How does a helical binder hold on to a surface that mixes large aromatic rings, opposite charges and stretches of polar backbone? Rings need something to pack against, while charges and backbone groups need partners to make up for the water they lose. That is the problem posed by this site on a CBM20 domain-containing protein from Verrucomicrobiota. All structures and binding outcomes here are computed, not measured.

The target sequence is: MKKTTTKITKAASSSSRPAAARPARKAPAKKPAARTTSTKINATIDVGFGNTLYIRGEGPGLSWDRGLAMDCTADDQWTITISDAATPIVFKFLLNDTTWCAGNDYTVEPGGSTTVTPIF

The starting design, a 63-residue minibinder, is: NYYYYYYEFYYYYYRFLRRLRQLLRQIRYYKRQGGEKARRKLKRLYDELISAFQQFYRFLRQQ

Predicted structure:
Amino acid sequence: MKKTTTKITKAASSSSRPAAARPARKAPAKKPAARTTSTKINATIDVGFGNTLYIRGEGPGLSWDRGLAMDCTADDQWTITISDAATPIVFKFLLNDTTWCAGNDYTVEPGGSTTVTPIF
Amino acid sequence: NYYYYYYEFYYYYYRFLRRLRQLLRQIRYYKRQGGEKARRKLKRLYDELISAFQQFYRFLRQQ
């Protein structure tokens, strides 16, 4: 059985055009910088009076070296919103930015929302 | 009640040992990897190891 092969020739074209009186904006919005992604991370845990849950990780405004204090919305509810994530956020929790929770790192997709219960 | 203290101690002790095993396995893995990403992960893993010992020591003090 014989296989027939077709060859496709493609022509590359270049064009030049006279410039208009104003510069043409050749900036296609392939990735609009004005569009923001809001990613929400929640933790359900009561860490005791006087303690604060912190988050460290990889993502906009996050670092593995220094945590951000999460917002306490109830006795056992903590939240933080991360803007402008373009890749999955990897994170973990700390008590008072000193004591790591157990287990593996957590992840959340950009624009997503997750609620987890860390174990200390 | 003695039996409650016995079960509580061994529960936290074995949980601590499991955590320790996981951390040591990860430390060995990243020591073999090398490179900047591995060094950053190792720094965090050592900090997590210290944190795990401090948590277990704190539990022992509360007994």

The site includes the target's Lys92, Thr99 and Trp100 on strands, and Trp64, Ala102, Asp105 and Phe120 in loops. Two binder helices face it. Each variant is built from and compared with the baseline, meaning the best design so far.

We begin with R15L, K41R and S51M together. The binder's Arg15, on helix 1, hydrogen bonds to the backbone of the target's Phe120. On helix 2, Lys41 forms a salt bridge with the target's Asp105, and Ser51 hydrogen bonds to the backbone of its Trp100. Predicted affinity turns out far lower, with no reliable pose for the binder. Leucine and methionine side chains cannot replace those backbone hydrogen bonds, a plausible cause, though no single substitution can be blamed.

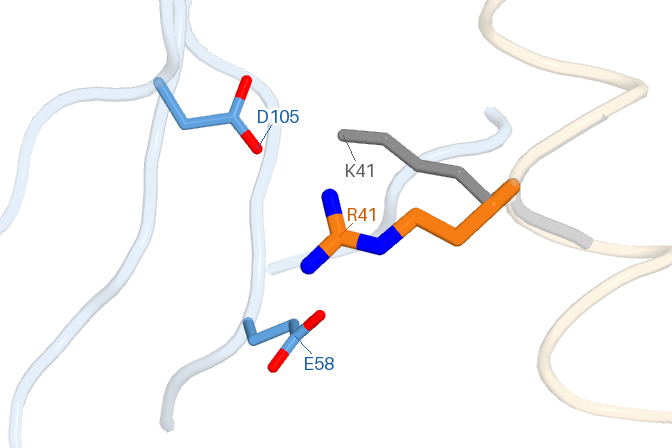
K41R on the baseline's pose near the target's Glu58 and Asp105, with the old side chain gray, the new one orange and target residues blue. Only one of the repeated predictions is pictured each time, with dashes for its possible hydrogen bonds; the discussion ignores those that don't recur across predictions.

R44K changes a helix 2 arginine that lies against the target's Trp64 and Trp100 and forms a salt bridge with its Asp105. The predicted change is a large decrease in binding, and the binder has no settled position. Lysine keeps the charge, so charge alone seems insufficient. Arginine's flat guanidinium group can rest on aromatic rings while pairing with a carboxylate, which lysine's amine does less well.

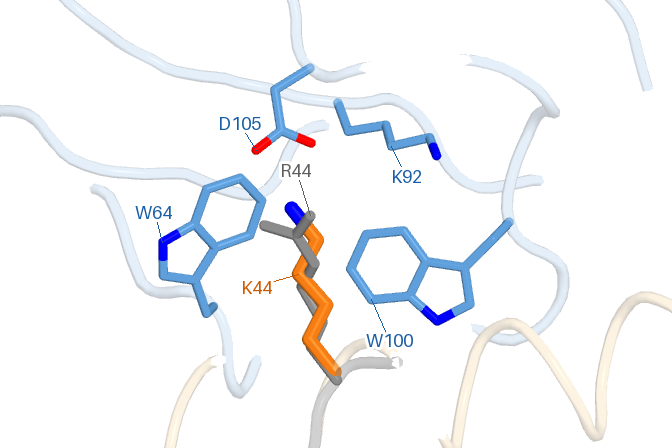
R44K on the baseline's pose, with the target's Trp64, Lys92, Trp100 and Asp105.

The binder's Glu48 packs against the target's Lys92 and Trp100 and forms a salt bridge with that lysine. The E48L substitution sharply reduces modelled affinity, leaving no dependable complex. Leucine offers a greasy surface for the tryptophan, but it probably leaves the lysine without a partner.

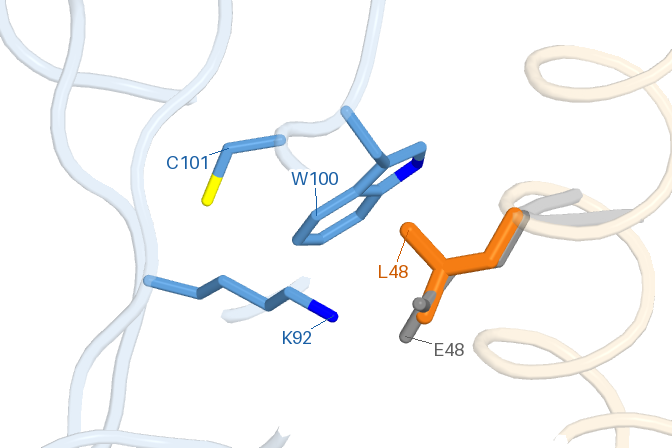
E48L on the baseline's pose, near the target's Lys92, Trp100 and Cys101.

R44Y puts an aromatic ring in place of the arginine that touches both target tryptophans and Asp105. Computed affinity drops steeply, and the placement of the binder is uncertain. Tyrosine is flat but uncharged, suggesting that a surface for the rings is not enough either.

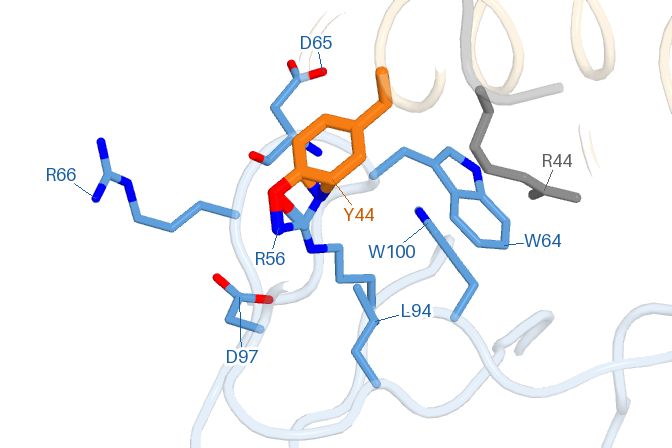
R44Y with nearby target residues, including Arg56, Trp64 and Trp100.

On helix 1, Arg19 rests against the target's Ala102. R19Q is expected to leave binding about as it is. Glutamine makes the same contact, so in this design the packing apparently needs no positive charge. With nothing gained, the baseline keeps its arginine.

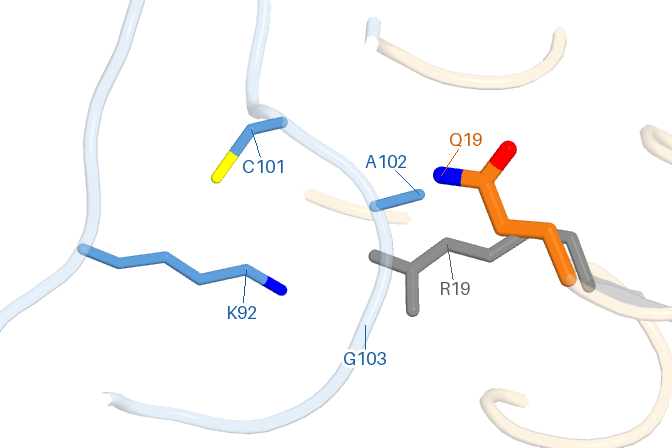
R19Q beside the target's Cys101, Ala102 and Gly103.

S51D replaces the serine that hydrogen bonds to the backbone of the target's Trp100. This substitution greatly impairs predicted binding, and no clear pose emerges. Aspartate is larger, charged and normally unable to donate a hydrogen bond, so it may fit poorly where a small hydroxyl sits close to the backbone.

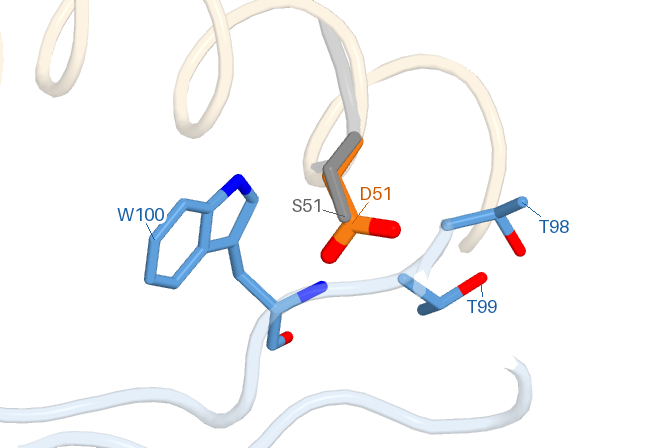
S51D on the baseline's pose, alongside the target's Thr98, Thr99 and Trp100.

Asp47, on helix 2, also hydrogen bonds to the target's Trp100. Following D47F, predicted affinity is much lower, without a trustworthy bound structure. Phenylalanine gives up the hydrogen bond and adds considerable bulk, and either could be responsible.

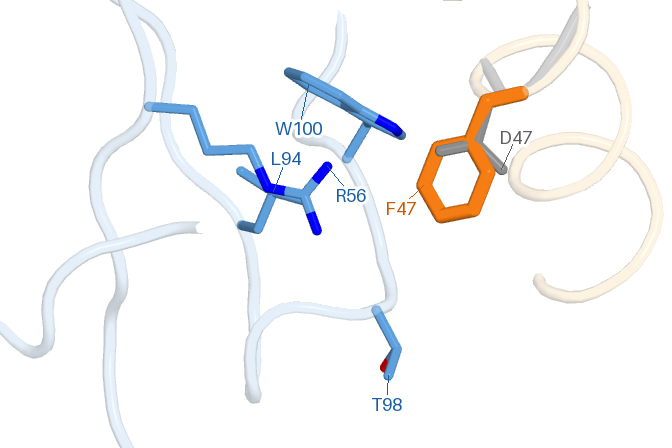
D47F on the baseline's pose, with the target's Arg56, Leu94, Thr98 and Trp100.

The next variant combines R19T, K43N and E48W. Arg19 touches the target's Ala102, Lys43 has no lasting target contact, and Glu48 meets the target's Lys92 and Trp100. Modelled binding shows a large decrease, and the binder cannot be placed with confidence. Losing the salt bridge to Lys92 would fit the E48L result, but the other substitutions may contribute.

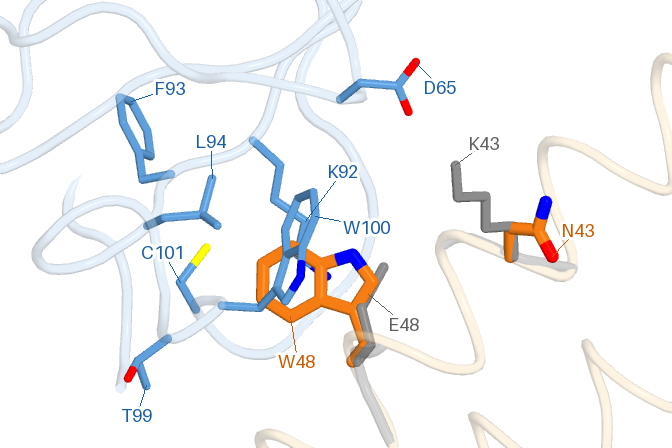
E48W and K43N on the baseline's pose, with target residues including Asp65, Lys92 and Trp100.

Gln55, farther along helix 2, packs against the target's Phe120 and hydrogen bonds to its backbone. The Q55I substitution greatly enhances predicted affinity and becomes the baseline. Isoleucine gives up the hydrogen bond but nestles against both Phe120 and Thr99. A branched hydrocarbon probably suits the phenyl ring and the threonine's methyl group better than an amide does.

Other contacts shift too. The binder's Arg19 gains a hydrogen bond to the backbone of the target's Cys101, Ser51 now touches Thr99, and Arg44 comes close to the like charge of Lys92. The salt bridge from Lys41 to Asp105 disappears, so it seems dispensable.

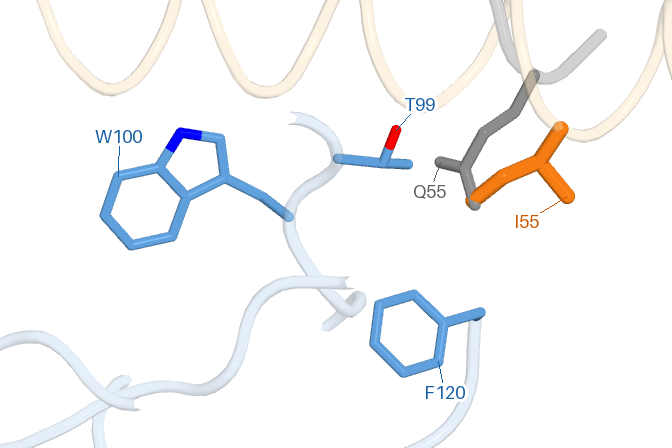
Q55I with the target's Thr99, Trp100 and Phe120.

In this baseline, Arg44 still meets the target's Trp64, Trp100 and Asp105, with Lys92 nearby. With R44M, computed affinity falls a long way, and no convincing pose remains. Methionine would remove any repulsion from Lys92, but it has neither the flat group nor the charge. What arginine supplies seems to outweigh the cost of its positive neighbor.

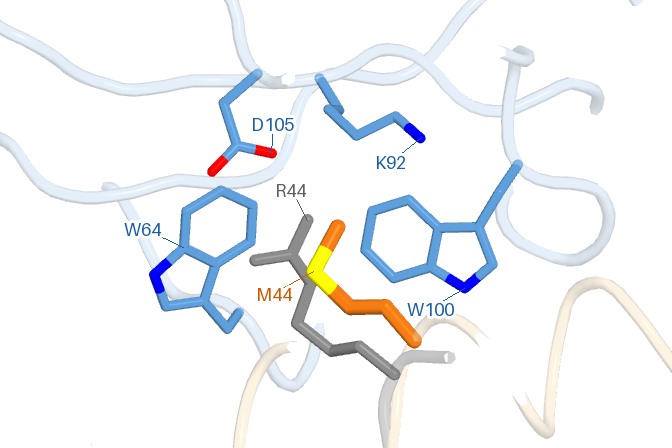
R44M among the target's Trp64, Lys92, Trp100 and Asp105.

Y12R alters a helix 1 tyrosine that makes no consistent contact with the target. It is expected to improve binding, and it joins Q55I in the baseline. The arginine makes no consistent contact either, so the interface contacts do not explain the gain.

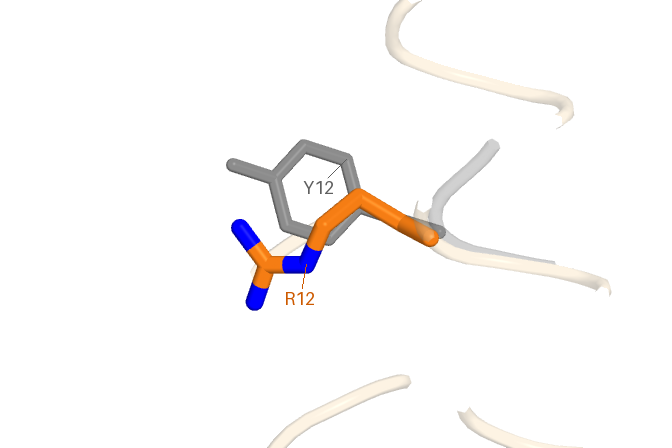
Y12R, with no target residue close enough to be drawn.

R19K, R44E and D47E arrive together. By now Arg19 hydrogen bonds to the backbone of the target's Trp100 and Cys101 as well as touching Ala102. Arg44 retains its tryptophan and Asp105 contacts, while Asp47 only grazes Trp100. The combination severely impairs predicted binding and yields no reliable pose. A negative charge facing Asp105 is a likely culprit, though the effects cannot be separated.

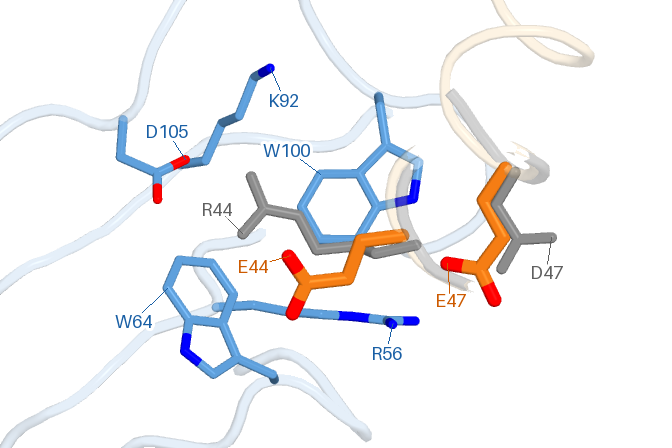
R44E and D47E on the baseline's pose, with target residues including Trp64, Trp100 and Asp105.

Another variant brings Y29K, I50A and Q54K. The binder's Tyr29 and Ile50 have no regular contact with the target, and Gln54 just brushes its Thr99. Predicted affinity turns out higher, and all three substitutions are carried forward. Lys54 lightly touches the target's Thr98 and Thr99, while Lys29 and Ala50 make no steady contact. So small a change does not account for the gain, and none of the three can be credited alone.

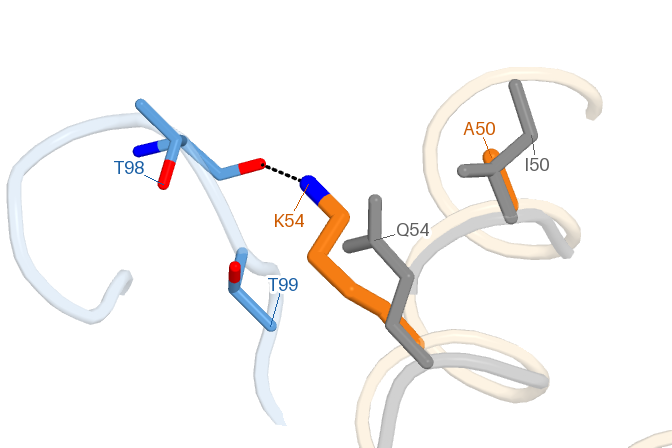
Q54K and I50A near the target's Thr98 and Thr99.

R19K, R44F and S51I each change a well-connected residue. Arg19 holds the backbone of the target's Trp100 and Cys101, Arg44 meets the tryptophans and Asp105, and Ser51 tucks against Thr99 and Trp100 while bonding to the latter's backbone. The modelled result is a large decrease in binding, with the pose unresolved. Phenylalanine lacks arginine's charge and isoleucine lacks serine's hydroxyl, so there is more than one plausible cause.

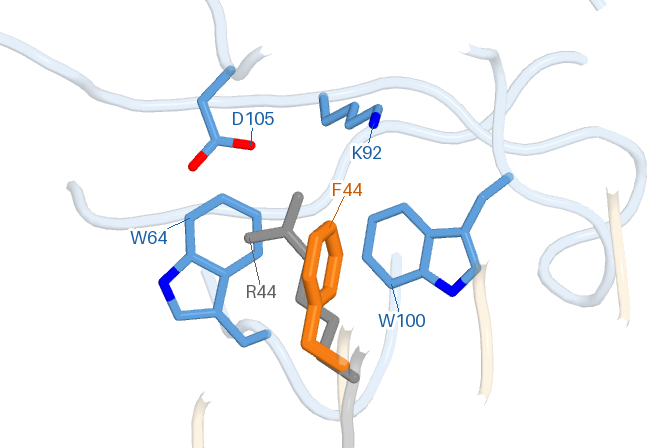
R44F on the baseline's pose, with the target's Trp64, Lys92, Trp100 and Asp105.

Next come R15W, Q26T and D47W. The binder's Arg15 lies against the target's Ile119 and hydrogen bonds to the Phe120 backbone, while Gln26 skims Asn104 and Asp47 skims Trp100. Together the substitutions strongly reduce predicted affinity, and no dependable complex forms in the model. Arg15's hydrogen bond may be missed, or a large ring at position 47 may crowd the site, which would also fit D47F.

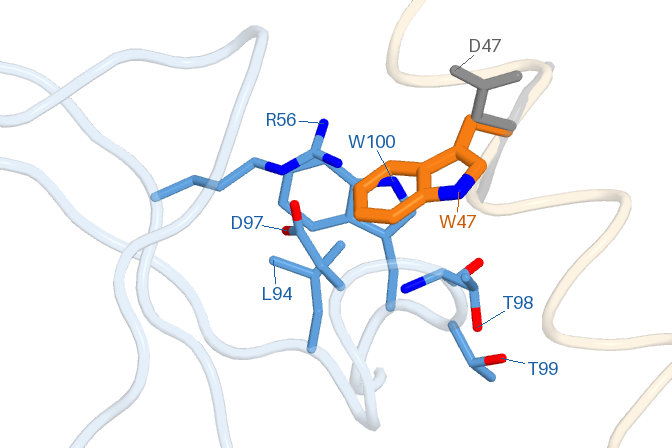
D47W on the baseline's pose, with target residues including Arg56, Leu94 and Trp100.

E48A trims the glutamate that pairs with the target's Lys92 and rests on Trp100. Computed affinity goes far down, again without a settled pose. Alanine is too small to crowd anything, so together with E48L this points to the missing carboxylate as the likely common cause.

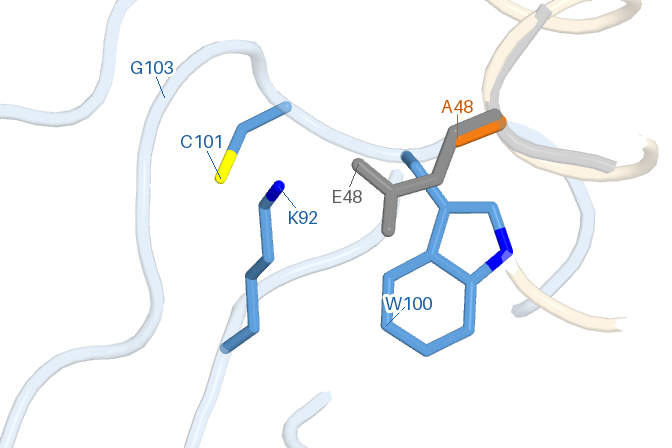
E48A on the baseline's pose, near the target's Lys92, Trp100, Cys101 and Gly103.

The best design overall carries Y12R, Y29K, I50A, Q54K and Q55I. It is predicted to bind far better than the starting design, and its interface is modelled with confidence.

Its sequence is: NYYYYYYEFYYRYYRFLRRLRQLLRQIRKYKRQGGEKARRKLKRLYDELASAFKIFYRFLRQQ

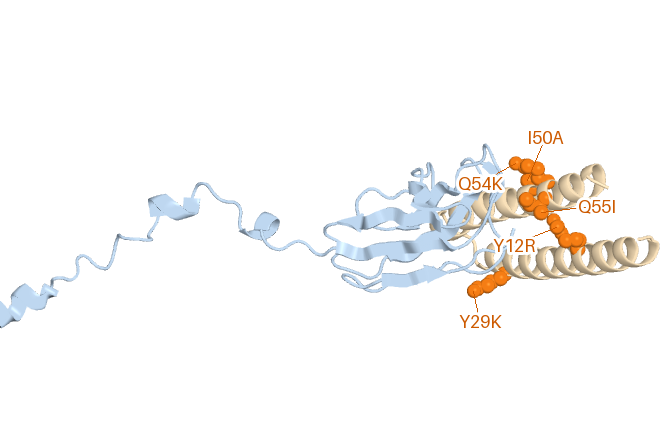
The final complex, with the target pale blue, the binder pale orange and the side chains that differ from the start as orange spheres.

The predictions favor a binder whose second helix surrounds the target's Trp100 with specific polar partners. Position 44 calls for arginine, flat enough for Trp64 and Trp100 and charged for Asp105. Position 48 calls for glutamate to pair with Lys92, and position 51 for a small serine that reaches the Trp100 backbone. At position 55, hydrophobic isoleucine against Thr99 and Phe120 gives the largest predicted gain.

On helix 1, Arg15 and Arg19 hydrogen bond to the target's backbone, at Phe120 and at Trp100 and Cys101 respectively. The case for them is weaker, since Arg15 is never changed alone and glutamine serves about equally well at position 19 in the starting design.

The predictions argue against replacing Arg44, even with lysine, and against removing the acid at position 48, putting a charge or extra bulk at 51, or placing a large ring at 47. They favor hydrophobic packing where the target offers Thr99 and Phe120, with the charged and hydrogen-bonding partners around Trp100 kept in place.